# Side-chain edits in a minibinder for a putative homing endonuclease

The target was a putative homing endonuclease from Straboviridae.

Target sequence: MKCHGGGKRTLNEEIDGIKDLLKFVAVDIESGRCYWNVHRGRVVCGSEAGTKNADGYTAIRLDGRYYKRHRVVFYVANGYLPLIIDHKHGVECGDGIGNLQEATQSQNSMKKIMSRNKSGFRGVSFDSHSKKWRASIKIEGKTKNLGNYESPEKASEVYETKAKELFGNFYIKQ

Starting binder sequence: REAAIALARRILGEDFEQRRIVFTDRRGRVRRLLVFTAPGSDYVYVLDQNTGRLYRLPKGFQPHPELQ

Predicted structure:
């Protein structure tokens, strides 16, 4: 049951934790920045709360639990908390409410796939048998072949068109 | 809110920004501040939306849980 590295919280438990977190931090909704407004251990009142993790998200630690900063900002701004919150313009643009939107698991996974690509184009690979470029896209764990094309640029066009059709405003153009 | 925006426009001019800051005060109440900032000013104007009071505060102020 319990996951390695600690237990997983329900959404209601996360919301209750965010409400407790607000006793110790002030949230700037537009910037997505949070500031400690008490002294705690080695933390000075007025200092920025949150540390960027290896996965690119910023997290705030309170009493042995971690809160992703973008989820805190979203809840405070909107009064509810969805399962997944996506960064409209990527994590690098910060956790301000203008950069946040509700998302499905499939849409969020597609944006992450677009950041890793060895051909220089997302969803494009070279097929050495045919000497052509294959476009493919992953939908709910299954890879769909979009065809083989004479150039990586053409295969990339096909991939991006299909990605926009499937994911709409969650698609970030490379 | 509209009155605070009109006042901010008169004092700060047409080019000001609005930000929302939320925290919980010492009494457990959720406090909501509307902050108006103009480029180049050493001060910001802060509307406490819970009380309707408008403050002129130094740039870089931090809300404190014991705010009255």
């Amino acid at each position: 049951m319990k996951c390695h590295g600690g237990g997983k919280r329900t959404l209601n438990e996360e919301i209750d934790g965010i409400k407790d977190l607000l006793k110790f931090v002030a949230v700037d909704i537009e910037s997505g920045r949070c500031y400690w407004n008490v002294h705690r251990g080695r933390v000075v009142c007025g200092s920025e709360a949150g540390t960027k993790n290896a996965d690119g998200y910023t997290a705030i630690r309170l009493d042995g639990r971690y809160y992703k900063r973008h989820r805190v900002v979203f809840y405070v701004a909107n009064g509810y908390l969805p399962l997944i919150i996506d960064h409209k313009h990527g994590v690098e643009c910060g956790d301000g409410i203008g950069n946040l939107q509700e998302a499905t698991q499939s849409q969020n996974s597609m944006k992450k796939i677009m950041s890793r690509n060895k051909s220089g184009f997302r969803g494009v690979s070279f097929d050495s048998h045919s000497k052509k470029w294959r476009a493919s896209i992953k939908i709910e764990g299954k890879t769909k072949n979009l065809g083989n094309y004479e150039s990586p640029e053409k295969a990339s066009e096909v991939y991006e068109t299909k990605a926009k059709e499937l994911f709409g405003n969650f698609y970030i153009k490379q | 809110r509209e009155a605070a925006i009109a006042l901010a426009r008169r004092i700060l001019g047409e080019d000001f920004e609005q930000r929302r800051i939320v925290f919980t005060d010492r009494r457990g109440r959720v406090r909501r501040l509307l902050v108006f900032t103009a480029p180049g000013s050493d001060y910001v104007y802060v509307l406490d939306q819970n009380t309707g009071r408008l403050y002129r505060l130094p740039k870089g102020f931090q809300p404190h849980p014991e705010l009255q």

Every structure and binding outcome here was computed rather than measured.

## Step 1: I21S

In the starting design, the first reference, I21 on the binder's first strand rested against target D28. Replacing it with serine was predicted to weaken binding greatly. The variant could not be placed reliably, but serine may have been too small and polar to replace isoleucine's packing.

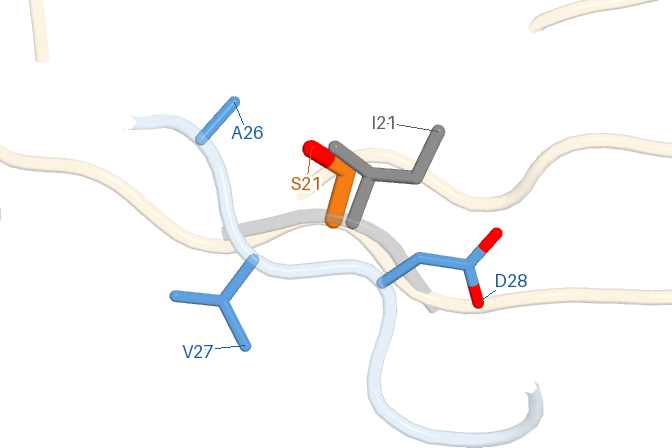
I21S overlaid on the earlier design's pose, with the old side chain gray, the new one orange, and target A26, V27 and D28 blue. Throughout, dashed lines are the polar contacts of just the one model drawn; the description keeps to bonds found in a majority of the models.

## Step 2: T24E

Further along that strand, T24 touched target L22 and K23 and shared a backbone hydrogen bond with L22. With glutamate there, predicted binding was sharply reduced. No dependable bound structure emerged. Despite the nearby lysine, a long acidic side chain may have fitted poorly against this target helix.

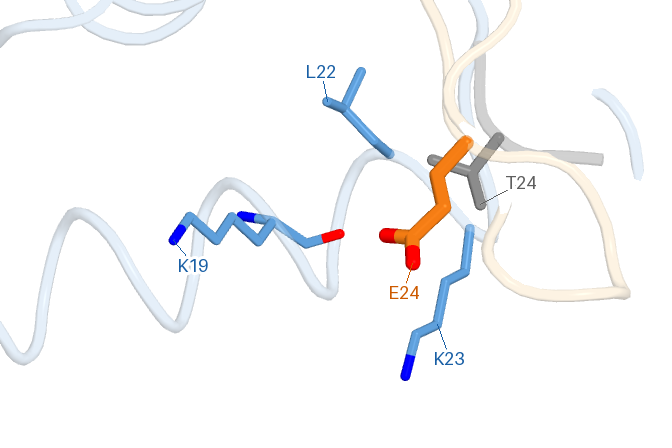
T24E overlaid on the earlier design's pose, beside target K19, L22 and K23.

## Step 3: R19E

This edit reversed the charge of binder R19, which formed a salt bridge with target D28. It was expected to reduce affinity substantially. The new arrangement was uncertain, though repulsion from the target's acidic D28 and E30 was a plausible cause.

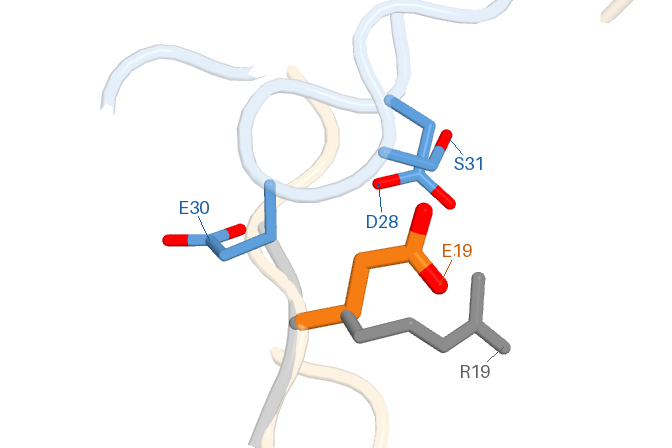
R19E overlaid on the earlier design's pose, near target D28, E30 and S31.

## Step 4: P65L

Leucine replaced P65, which lay against target N37 from the binder's second helix. Predicted binding was greatly improved, and this variant became the reference.

L65 reached target C45 as well as N37. Binder T24 traded its packing and backbone pairing with target L22 for a side-chain hydrogen bond to that residue's backbone. New hydrogen bonds also joined T24's backbone to target N37, and binder Q62 to the backbone of target G46. Leucine's reach, or release from proline's backbone constraints, may have let the interface settle better.

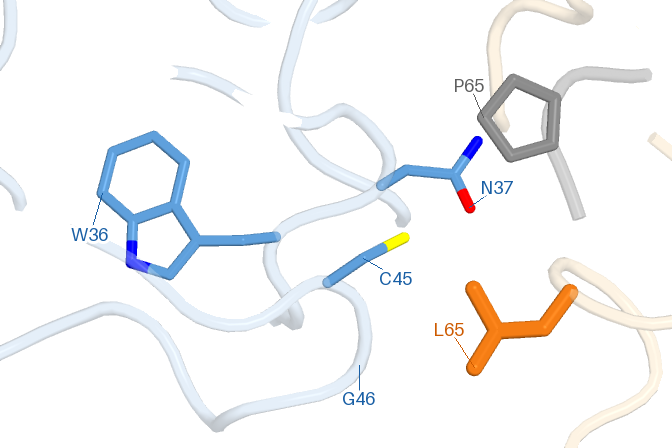
P65L with the old binder overlaid on the new pose, alongside target W36, N37, C45 and G46.

## Step 5: R20K and Q62N

Binder R20, which contacted target I29 and formed a salt bridge with E30, became lysine. Binder Q62, hydrogen-bonded to target G46, became asparagine. Together they were predicted to weaken binding severely. The complex was too uncertain to interpret. Both shorter side chains might have missed their partners, but neither edit could be singled out.

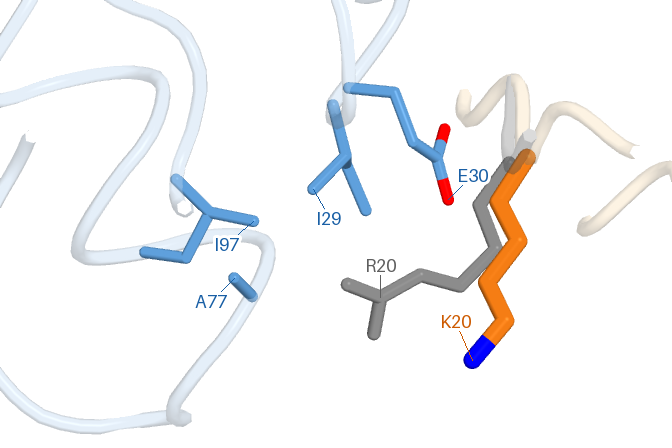
R20K beside target I29, E30, A77 and I97.

## Step 6: Q68T

The binder's terminal Q68, which hydrogen-bonded to target N37, was changed to threonine. Predicted binding was reduced. T68 only grazed N37, probably because it lacked the length to keep the bond.

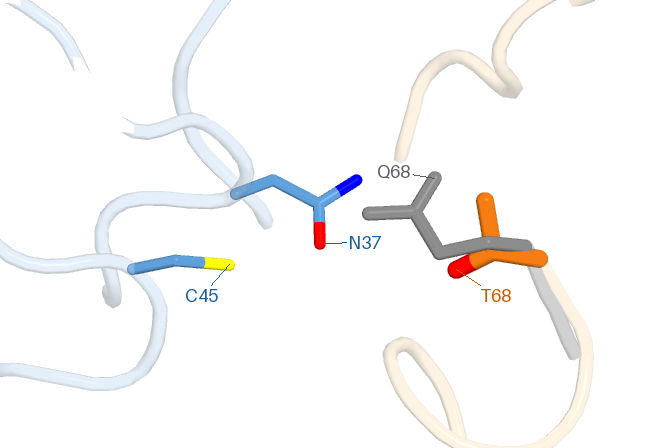
Q68T near target N37 and C45.

## Step 7: Y55H and H64F

Binder Y55, on the fourth strand with no lasting target contact, became histidine. H64, which touched target A26 and Y35 from the second helix, became phenylalanine. The pair was expected to enhance affinity, and both edits joined P65L in the reference.

F64 kept those contacts and added target N37. Binder R26 gained a hydrogen bond to the N37 backbone, while L65 lost touch with target C45. A larger, nonpolar ring may have covered this patch better, although Y55H could also have contributed.

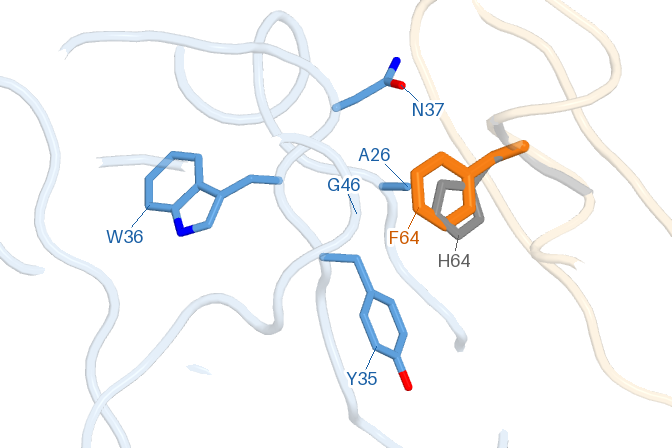
H64F among target A26, Y35, W36, N37 and G46.

## Step 8: R26K

Lysine replaced R26, the binder loop residue now bonded to the backbone of target N37. Predicted binding was essentially unchanged, so the reference kept arginine. K26 made no persistent contact, suggesting that this hydrogen bond was worth little.

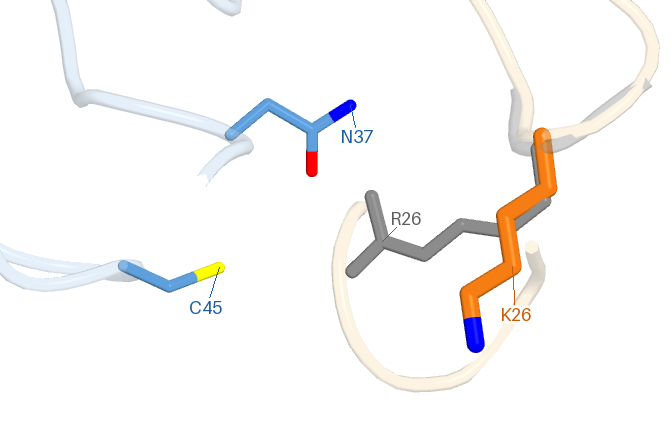
R26K near target N37 and C45.

## Step 9: R20E and F64M

Glutamate replaced binder R20, the partner of target I29 and E30, and methionine replaced F64, which covered target A26, Y35 and N37. The combination was predicted to weaken binding markedly.

E20 held on to target I29 but lost E30, salt bridge included, and M64 no longer reached target N37. Charge repulsion and the missing ring could each have played a part.

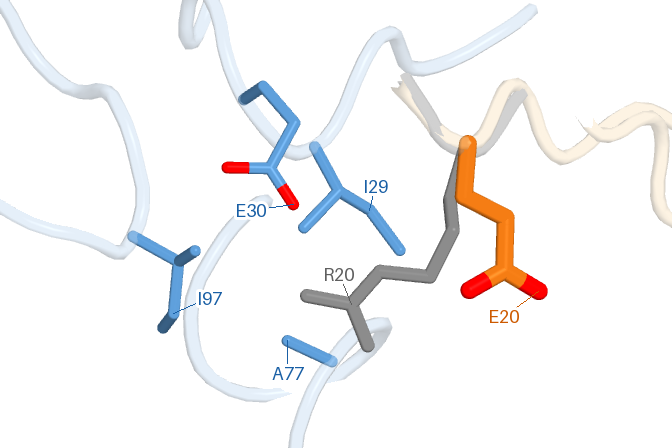
R20E beside target I29, E30, A77 and I97.

## Step 10: R20K and T24L

Binder R20, paired with target E30, became lysine. T24, which touched target K23 and hydrogen-bonded to L22 and N37, became leucine. Predicted binding was heavily reduced.

K20 still lay against target I29 and E30, but without the salt bridge or hydrogen bond to E30. L24 touched target L22 but had no hydroxyl to bond with its backbone. Packing apparently could not replace the polar interactions, though each edit's share was unclear.

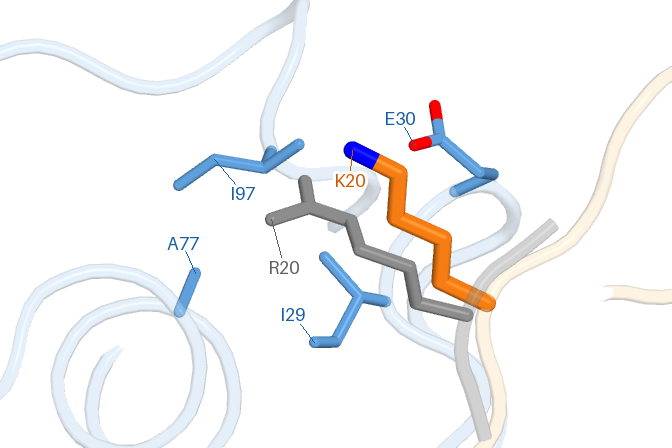
R20K with target I29, E30, A77 and I97.

## Step 11: V22D and T24M

Binder V22 paired its backbone with target V27 and nestled against V76, while binder T24 met target L22, K23 and N37. Changing them to aspartate and methionine, respectively, was expected to reduce affinity greatly. The model gave no trustworthy placement. Putting a charge in a nonpolar spot was a likely cost, as was losing threonine's hydroxyl.

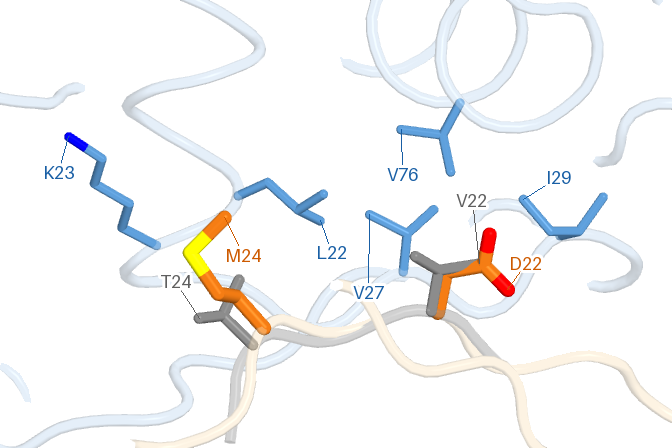
V22D and T24M near target L22, K23, V27, I29 and V76.

## Step 12: F16A and F61A

Binder loop residues F16 and F61, neither in regular contact with the target, were trimmed to alanine. This was predicted to strengthen binding, and both edits entered the reference. The alanines made no regular contact either, so the interface did not explain the gain.

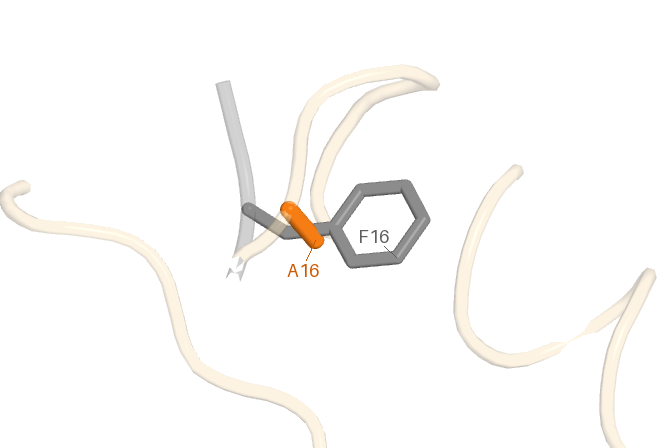
F16A, with no target residue close enough to be drawn.

## Step 13: F23I and V30F

Isoleucine replaced binder F23, which sat against target A26. Phenylalanine replaced V30, a second-strand residue with no consistent target contact. Predicted binding was strongly reduced.

I23 still touched target A26 and F30 reached target L22, but binder T24, R26 and Q68 lost their hydrogen bonds to target N37. Either change in shape might have shifted the binder away from those bonds.

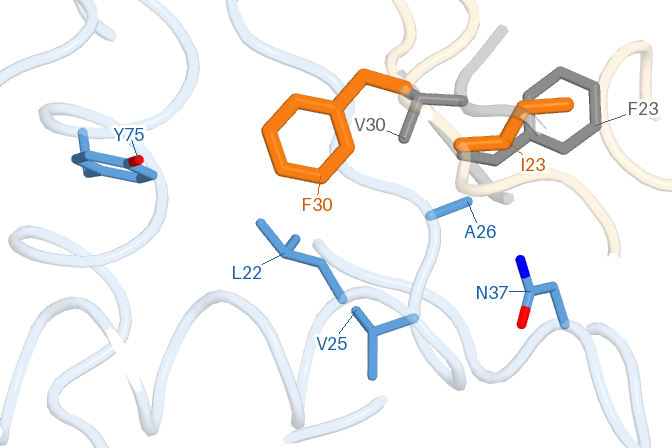
F23I and V30F beside target L22, V25, A26, N37 and Y75.

## Step 14: Q18K and F23L

Binder Q18, which only brushed target E30, became lysine, and F23, against target A26, became leucine. These edits were predicted to weaken binding considerably.

Both new residues kept the old contacts. Binder R26 lost its hydrogen bond, but step 8 had suggested that bond was dispensable, so the contacts offered little explanation. The ring at position 23 may have mattered, though it was never changed alone.

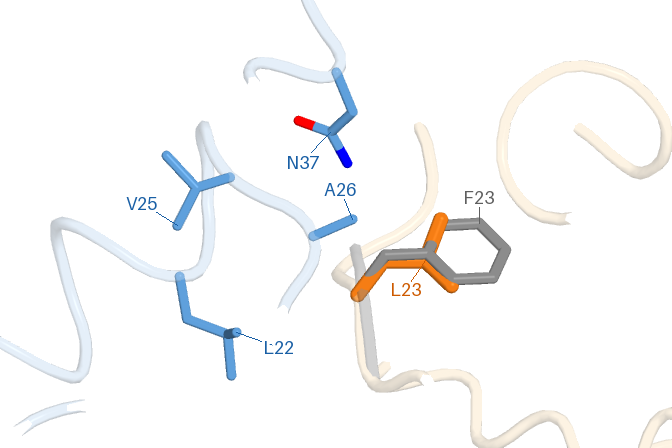
F23L near target L22, V25, A26 and N37.

## Step 15: F64T

Threonine took the place of binder F64, which spanned target A26, Y35 and N37. The edit was expected to reduce affinity. T64 kept target A26 and hydrogen-bonded to N37 but lost Y35, suggesting that a polar bond did not make up for the ring's broader coverage.

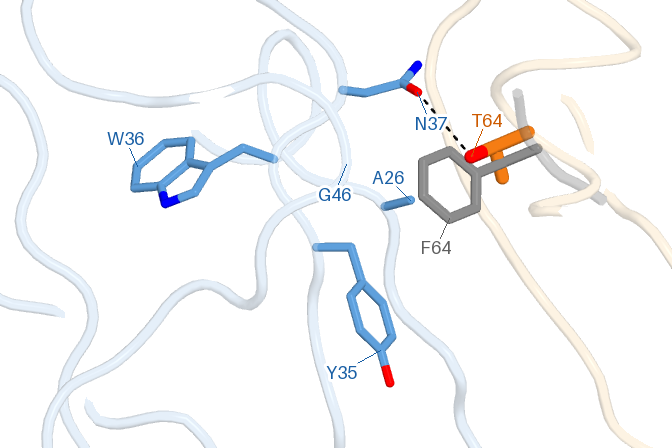
F64T among target A26, Y35, W36, N37 and G46.

## Step 16: F23M and F64G

Binder F23 and F64 both touched target A26, with F64 extending to target Y35 and N37. With methionine at 23 and glycine at 64, predicted binding was greatly reduced.

M23 retained target A26, but G64 scarcely met N37, and the hydrogen bonds to N37 from binder T24, R26 and Q68 disappeared. Glycine probably left a gap and may have loosened the helix, with F23M possibly adding to the loss.

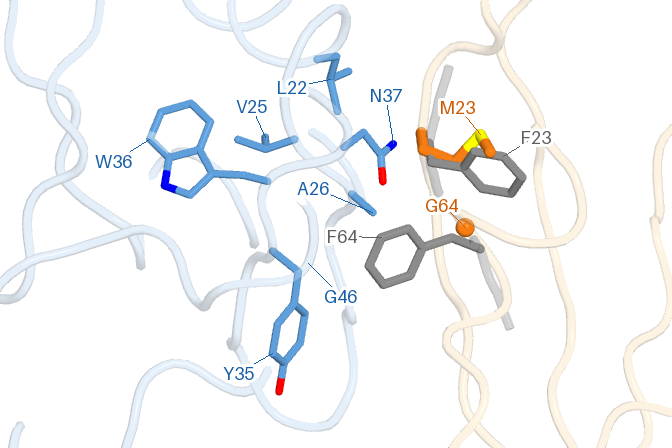
F64G and F23M with target L22, V25, A26, Y35, W36, N37 and G46.

## The best design

The reference from step 12 ranked highest, carrying F16A, Y55H, F61A, H64F and P65L. Its interface was modelled with confidence, and its predicted binding was greatly improved over the start.

Final binder sequence: REAAIALARRILGEDAEQRRIVFTDRRGRVRRLLVFTAPGSDYVYVLDQNTGRLHRLPKGAQPFLELQ

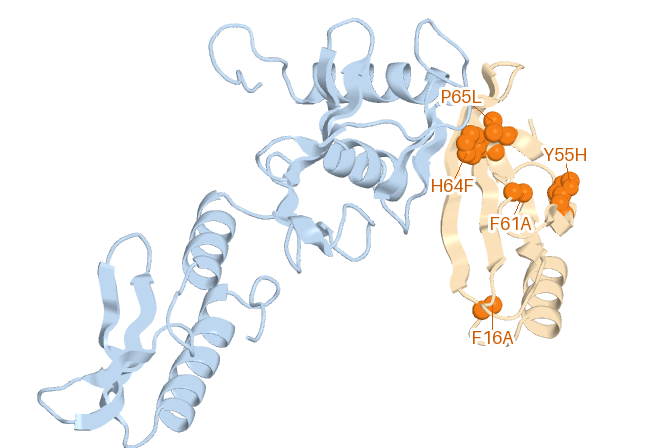
The final complex, with the target pale blue, the binder pale orange, and side chains that differ from the start as orange spheres.

## What this target wants

The predictions favored a binder strand whose backbone paired with target V27 and I29. Along it, they preferred arginines at 19 and 20 facing target D28 and E30, nonpolar side chains at 21 and 22, phenylalanine at 23 against target A26, and threonine at 24 bonding to the backbone of target L22. The evidence for binder positions 20, 22 and 23 came only from paired edits.

Around target Y35, N37 and G46, they favored phenylalanine at binder position 64, leucine over proline at 65, and glutamine's reach at 68 and perhaps 62. Binder position 26 tolerated lysine, and 16 and 61 did not need their rings.

They argued against acidic residues on the contacting strand, smaller replacements for the interface phenylalanines, and even conservative swaps that gave up the salt bridge to target E30.